The binder covers a largely nonpolar surface of prefoldin subunit 4 from Prymnesiophyceae, where two helices lie beside a pair of strands rich in aromatic side chains. It is a minibinder of 66 residues with three helices.

Target sequence: MSGAVSRPAKWACRNEDKDVEVRREDQDCINQFGRLNGRMHDIEDELKAAQSKYELLDDASNEIILADDDVPVRYLFGECFFELSKDSTDEMLEKQKSEVQEQIDSHKAELLTIRETLADLKGKLYGRFGKNINLEE

Starting binder sequence: SQSPREKEQSLVVVSFWLKQLFGEEDANQIAPHLKTILDDGSSKAEKREAERQNRRLFAENMEKHQ

Here is the predicted structure of the unmutated complex.
């Protein structure tokens, strides 16, 4: 729905495809498209959050690389804190990054599958209905 | 004083460490309070109570798991 609505609607095309009957299969495809499109956007949001988390962890890891080996690393959370050795901190950060990378990879794989399915559904529906249907992505 | 980005970084790193040190169940009891402490939208009273709970749970878990 974005980007193309500034012209007056006087020119709605009246010669769209002939009266194409909506079949049960067509309704099923429309419903599946809606469900997968919603799922796709949810995963896209989760992927962005995971990527942001990875960047924060990577930044923290790079800061630790430059720290003195003999100075404990302190993490504050509210009025409490941890002190850990540089080596323990490095190990934990690498473990966190690996876990988040697995989440990123999983989201990317599911997105690839969903996008392929949405493309197939889009092709079927536009082939049947032409411009009589608008599939929000 | 920490920037919003530094607060977010700390939340992510500390949440993982709490899970590694205390196990997932015990760490999950602390996490909501930490989020409240760091959330600029929380009231002073909410943050003060969250700090009280954070201190209590951290001390209990440090003793329990060490």
């Amino acid at each position: 729905m974005s980007g193309a609505v500034s012209r007056p609607a006087k020119w709605a095309c009246r010669n769209e495809d002939k009266d194409v009957e909506v079949r049960r299969e067509d309704q099923d495809c429309i419903n599946q498209f809606g469900r997968l499109n919603g799922r796709m956007h949810d995963i896209e949001d989760e992927l962005k959050a995971a990527q942001s988390k990875y960047e924060l962890l990577d930044d923290a890891s790079n800061e630790i690389i430059l720290a003195d080996d003999d100075v404990p690393v302190r993490y504050l959370f509210g009025e409490c804190f941890f002190e850990l050795s540089k080596d323990s901190t490095d190990e934990m950060l690498e473990k966190q990054k690996s876990e988040v990378q697995e989440q990123i990879d999983s989201h990317k794989a599911e997105l690839l599958t969903i996008r392929e399915t949405l493309a197939d559904l889009k092709g079927k529906l536009y082939g049947r209905f032409g411009k009589n249907i608008n599939l929000e992505e | 004083s920490q920037s919003p980005r530094e607060k977010e970084q700390s939340l992510v790193v500390v949440s993982f460490w709490l899970k590694q040190l205390f196990g997932e169940e015990d760490a999950n009891q602390i996490a909501p309070h930490l989020k409240t402490i760091l959330d600029d939208g929380s009231s002073k009273a909410e943050k003060r109570e969250a700090e009280r709970q954070n201190r209590r749970l951290f001390a209990e878990n440090m003793e329990k798991h060490q």

All structures and binding outcomes here come from computation, not from measurement. Each trial mutates the binder and compares the variant with the parent, meaning the best design so far.

## Trial 1: Val14 to Lys

Q: Val14, in the binder's first helix, rests against Phe77 on a target strand. What happens when it becomes Lys?

A: Predicted affinity decreases, and the variant has no reliable modelled position on the target. A charged amine is probably a poor substitute for a small hydrocarbon group on this nonpolar patch.

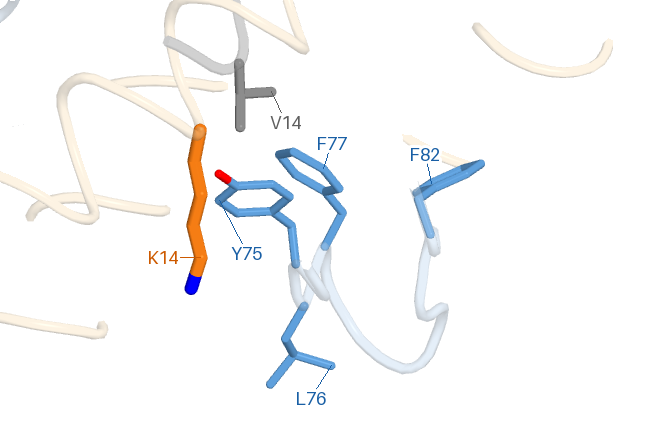
Val14 to Lys near target Tyr75, Phe77 and Phe82, with the old side chain gray, the new one orange and target residues blue. These views use one predicted model apiece and draw its polar contacts as dashes; the text counts only contacts that most of the models share.

## Trial 2: Asn54 to Lys

Q: From the binder's third helix, Asn54 hydrogen-bonds to the backbone of target Phe77. How does Lys compare?

A: The mutation decreases predicted affinity and leaves the binding geometry uncertain. Lys may be too long to reproduce the short amide's backbone bond.

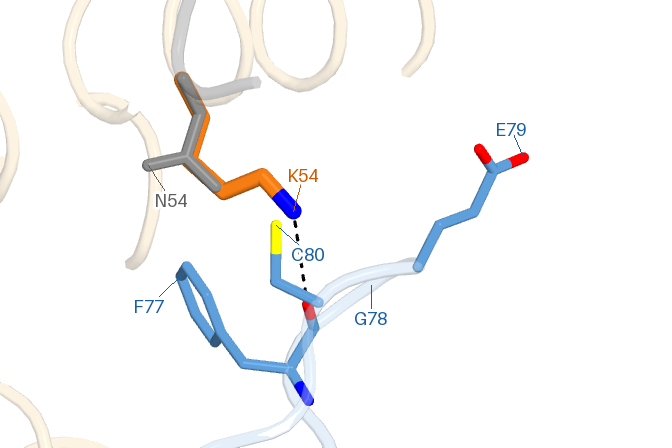
Asn54 to Lys beside target Phe77, Gly78, Glu79 and Cys80.

## Trial 3: Trp17 to Leu

Q: Trp17, in the binder's first helix, spans target Tyr75, Phe82, Leu84, Thr89 and Met92. What does Leu do here?

A: It decreases predicted affinity. Its contacts cannot be assigned with confidence, but the result suggests that nonpolar character alone does not replace an aromatic ring where the target's strands meet a helix.

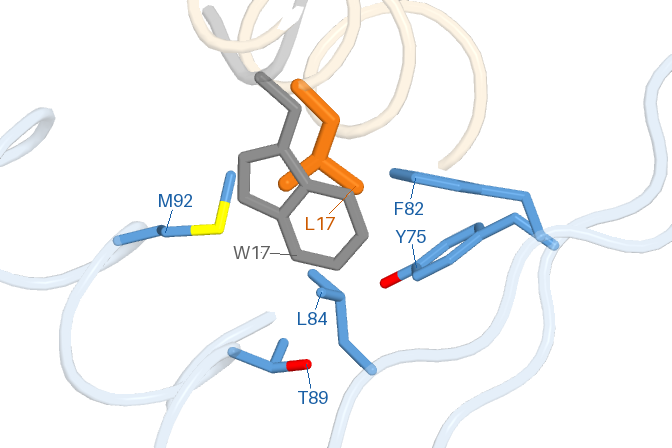
Trp17 to Leu among target Tyr75, Phe82, Leu84, Thr89 and Met92.

## Trial 4: Glu8 to Trp

Q: Glu8, also in the first helix, lies against Leu56 on a target helix. What follows from putting Trp there?

A: Predicted affinity decreases, with no dependable model of the complex. The site may prefer a polar tip that can face water, or Glu may help stabilize the binder's own helix.

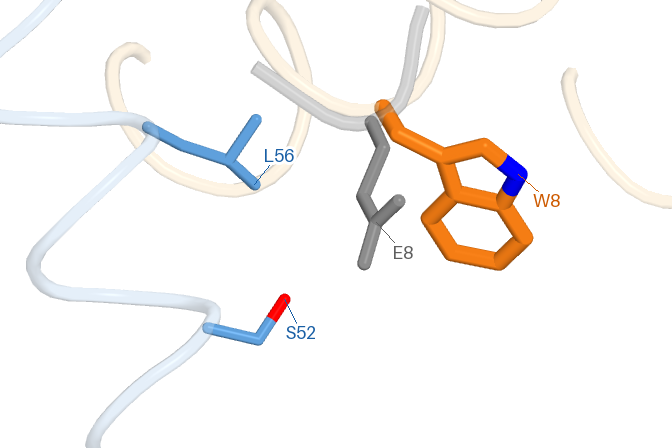
Glu8 to Trp, laid onto the parent's pose, near target Ser52 and Leu56.

## Trial 5: Val12 to His

Q: The first helix's Val12 touches target Lys53 and Leu57, and its backbone hydrogen-bonds to target Gln96. How does His fare?

A: With His, predicted affinity decreases and the binder's placement is unclear. A larger, more polar ring plausibly fits less well against the target's helices.

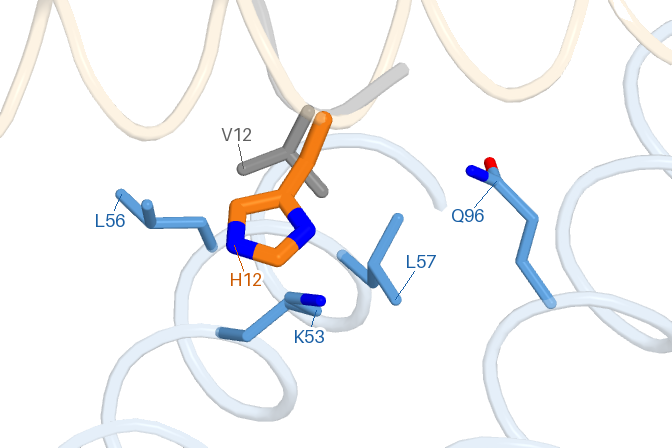
Val12 to His, overlaid on the parent's pose, with target Lys53, Leu56, Leu57 and Gln96.

## Trial 6: Glu51 to Arg

Q: Glu51, in the binder's third helix, touches target loop residues Gly78 and Glu79. It hydrogen-bonds to the backbone of Glu79 while sitting near its negative charge. What does Arg change?

A: Predicted affinity decreases, and no trustworthy arrangement emerges. Charge alone would favor Arg, so the fit of Glu against the loop may matter more than the repulsion.

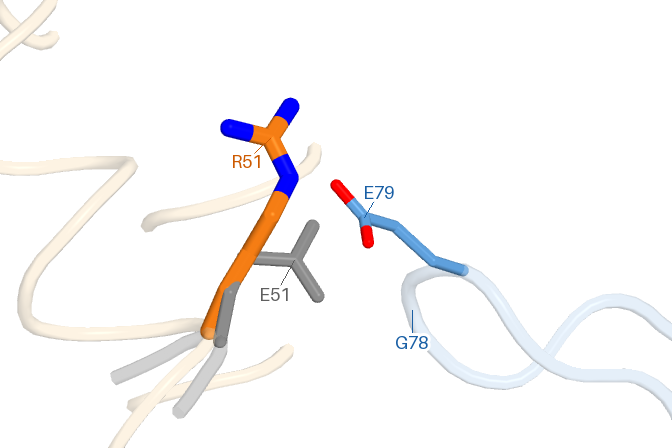
Glu51 to Arg next to target Gly78 and Glu79.

## Trial 7: Val14 to Trp

Q: What if binder Val14, still resting against target Phe77, becomes Trp?

A: A decrease in predicted affinity follows, without a well-defined complex. Taken with the Lys variant, this suggests that the position needs a side chain both compact and nonpolar.

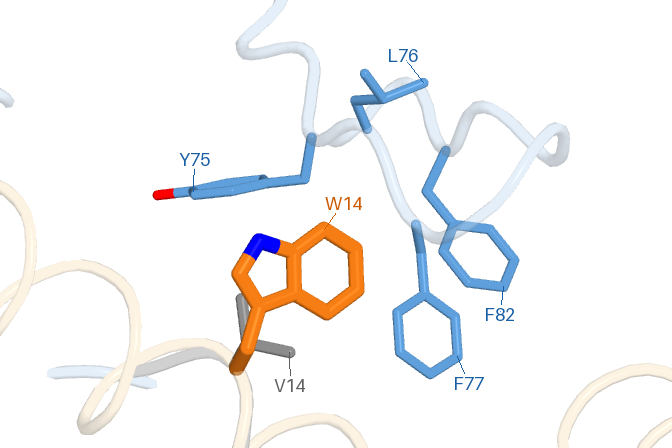
Val14 to Trp near target Tyr75, Leu76, Phe77 and Phe82.

## Trial 8: Trp17 to Tyr

Q: Binder Trp17 bridges the target's strands and the helix carrying Thr89 and Met92. How does Tyr compare?

A: Predicted affinity increases, and this variant becomes the parent. Tyr17 contacts target Leu84 and Met92. Elsewhere, binder Gln2 reaches target Leu76, binder Ser10 meets target Tyr75, and the backbone of binder Val13 bonds to target Gln96. Binder Gln20 loses its contacts with target Met92 and Lys95, as does binder Leu21 with target Phe82. The smaller ring may keep the aromatic character that Leu lacks while letting the helix settle differently.

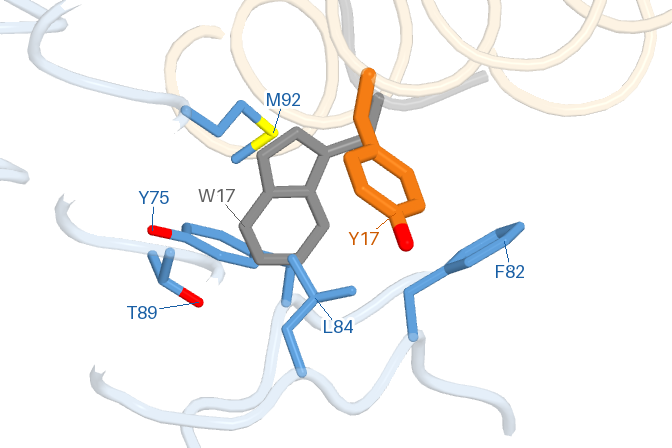
Trp17 to Tyr among target Tyr75, Phe82, Leu84, Thr89 and Met92.

## Trial 9: Gln9 to Ile

Q: Gln9, in the binder's first helix, touches target Ala60 and hydrogen-bonds to the backbone of target Leu56. What is the effect of Ile?

A: Ile increases predicted affinity and joins Tyr17 in the parent. It sits against target Asp59, Ala60 and Glu63. Binder Phe16 gains contact with target Leu57, and binder Leu34 with target Phe82. Meanwhile binder Val12 parts from target Lys53, and binder Val13 from target Leu93 and Gln96. Nonpolar packing around the small Ala60 seems to outweigh the lost hydrogen bonds.

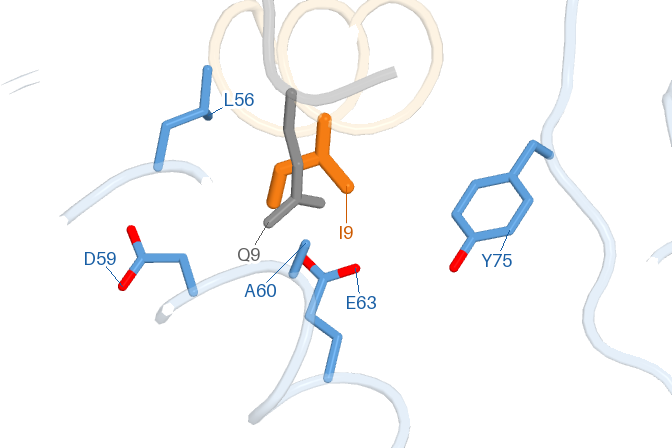
Gln9 to Ile with target Leu56, Asp59, Ala60, Glu63 and Tyr75.

## Trial 10: Glu8 to Leu

Q: Binder Glu8 still lies against target Leu56. What happens with Leu in its place?

A: Predicted affinity decreases sharply. Leu8 touches the same residue. Binder Ile9 shifts from target Asp59 to Leu56, which binder Val12 no longer contacts. These small shifts do not explain so large a loss, although both Leu and Trp point to a preference for a polar or charged side chain here.

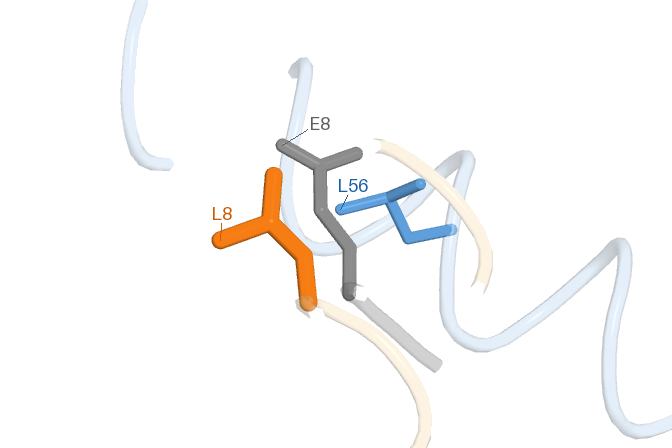
Glu8 to Leu beside target Leu56.

## Trial 11: Gln2 to Val

Q: Gln2, in the loop before the binder's first helix, leans on target Leu76 and hydrogen-bonds to its backbone. How does Val fare?

A: There is a large decrease in predicted affinity, and the binder cannot be placed reliably. Val has no side-chain hydrogen-bonding group, so it probably gives up an anchor on the target strand.

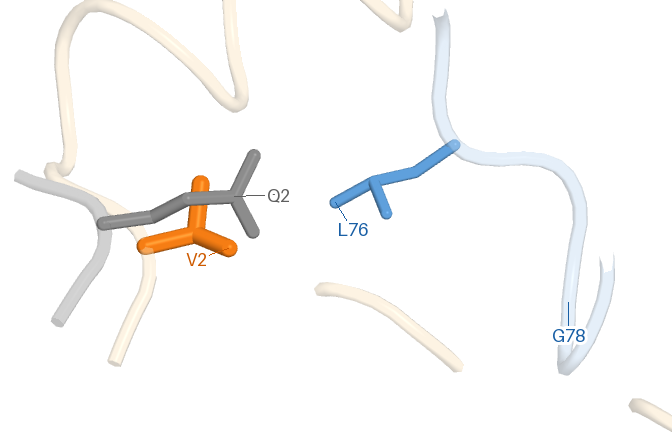
Gln2 to Val near target Leu76 and Gly78.

## Trial 12: Gln20 to Leu

Q: Gln20, late in the binder's first helix, only grazes target Met92. What does Leu do?

A: It greatly decreases predicted affinity, leaving the complex poorly defined. The parent's marginal contact does not account for this, though a polar group may suit the rim of the interface.

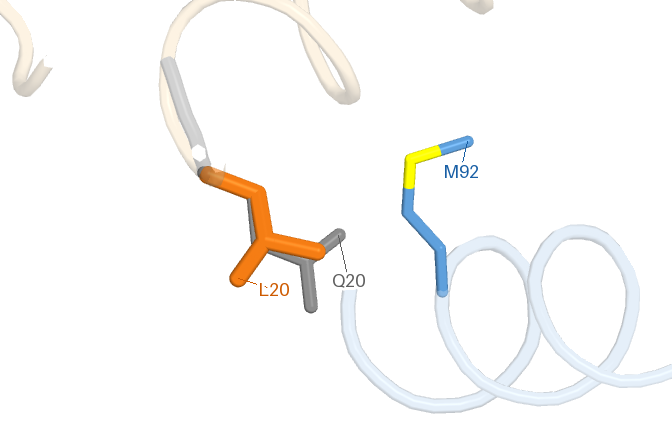
Gln20 to Leu, superimposed on the parent's pose, beside target Met92.

## Trial 13: Leu38 to Tyr

Q: Leu38, in the binder's second helix, presses against target Phe77. What if it becomes Tyr?

A: Predicted affinity decreases steeply. Tyr38 touches target Leu76 and hydrogen-bonds to its backbone, while binder Gln2 loses its own bond there. Among other shifts, binder Ile9 trades target Asp59 and Ala60 for Leu56. Tyr may compete with Gln2 and unsettle the first helix, so a new hydrogen bond need not be a net gain.

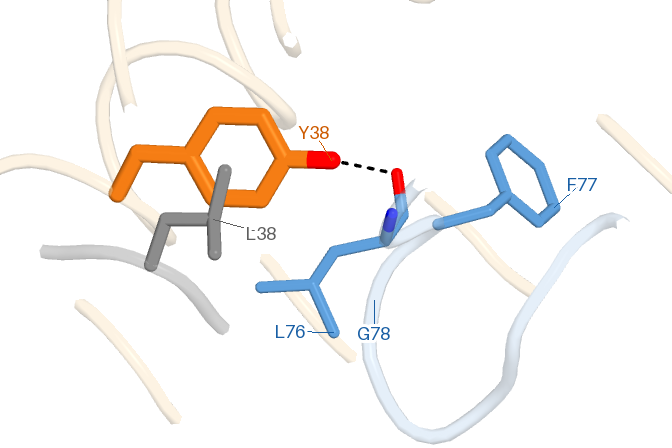
Leu38 to Tyr with target Leu76, Phe77 and Gly78.

## Trial 14: Val13 to Glu

Q: Val13, midway along the binder's first helix, contacts target Tyr75. How does Glu compare?

A: The mutation strongly decreases predicted affinity and yields no credible binding geometry. Stripping water from a carboxylate in this mostly nonpolar region is likely to be costly.

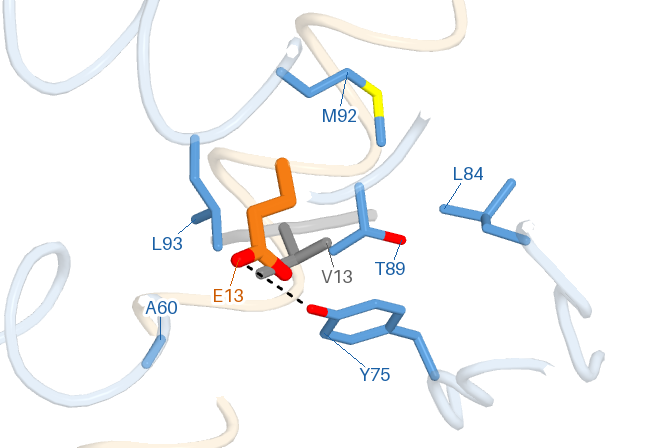
Val13 to Glu among target Ala60, Tyr75, Leu84 and Leu93.

## Trial 15: Tyr17 to Arg

Q: In the parent, binder Tyr17 rests on target Leu84. What follows when it becomes Arg?

A: Predicted affinity decreases by a wide margin, and the new contacts are uncertain. A flexible, charged chain presumably cannot stand in for the uncharged aromatic surface that Tyr and Trp offer.

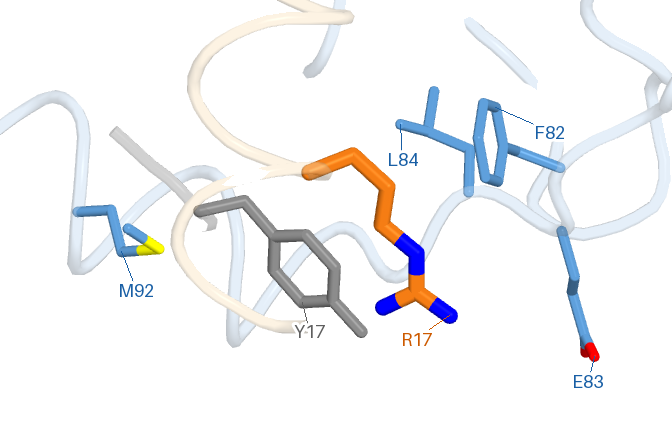
Tyr17 to Arg near target Phe82, Glu83, Leu84 and Met92.

## Trial 16: Phe16 to Leu

Q: Phe16, in the binder's first helix, touches target Lys53, Leu57, Met92 and Gln96. What is the effect of Leu?

A: Predicted affinity increases, and the mutation is kept. Leu16 retains only the Met92 and Gln96 contacts, while binder Tyr17 regains target Met92. The smaller side chain may fit more easily against the target's helices and give its neighbor room.

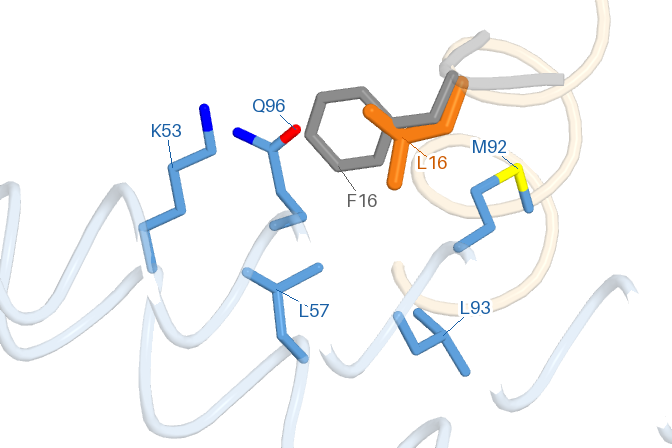
Phe16 to Leu with target Lys53, Leu57, Met92, Leu93 and Gln96.

## What the predictions favor

The best design of the series combines Trp17 to Tyr, Gln9 to Ile and Phe16 to Leu. Its predicted affinity is far higher than the start's, and its interface is modelled with confidence.

Final binder sequence: SQSPREKEISLVVVSLYLKQLFGEEDANQIAPHLKTILDDGSSKAEKREAERQNRRLFAENMEKHQ

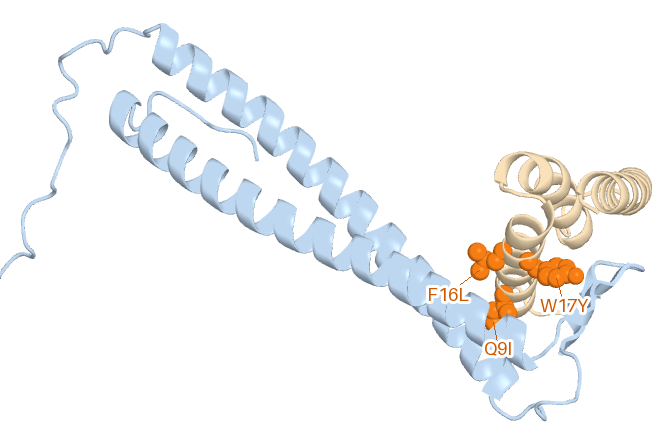
The final complex, with the target pale blue, the binder pale orange and side chains that differ from the start as orange spheres.

The binder's first helix carries much of the interface. The predictions favor modestly sized nonpolar side chains along it: Ile9, Val12 and Leu16 against the target's helices, and Val13 and Val14 against its aromatic strands. At binder position 17 they favor an aromatic ring, with Tyr ahead of Trp. From the other helices, binder Leu34, Ile37, Leu38 and Phe58 cover target Phe77 and Phe82, although only Leu38 is varied here.

Around this core, the predictions favor keeping the binder's polar residues: Gln2 and Glu51, which bond to the target backbone at Leu76 and Glu79, along with Glu8, Gln20 and Asn54. They argue against charges at binder positions 13, 14 and 17, larger rings at 12, 14 and 38, nonpolar replacements at 2, 8 and 20, and long positive side chains at 51 and 54.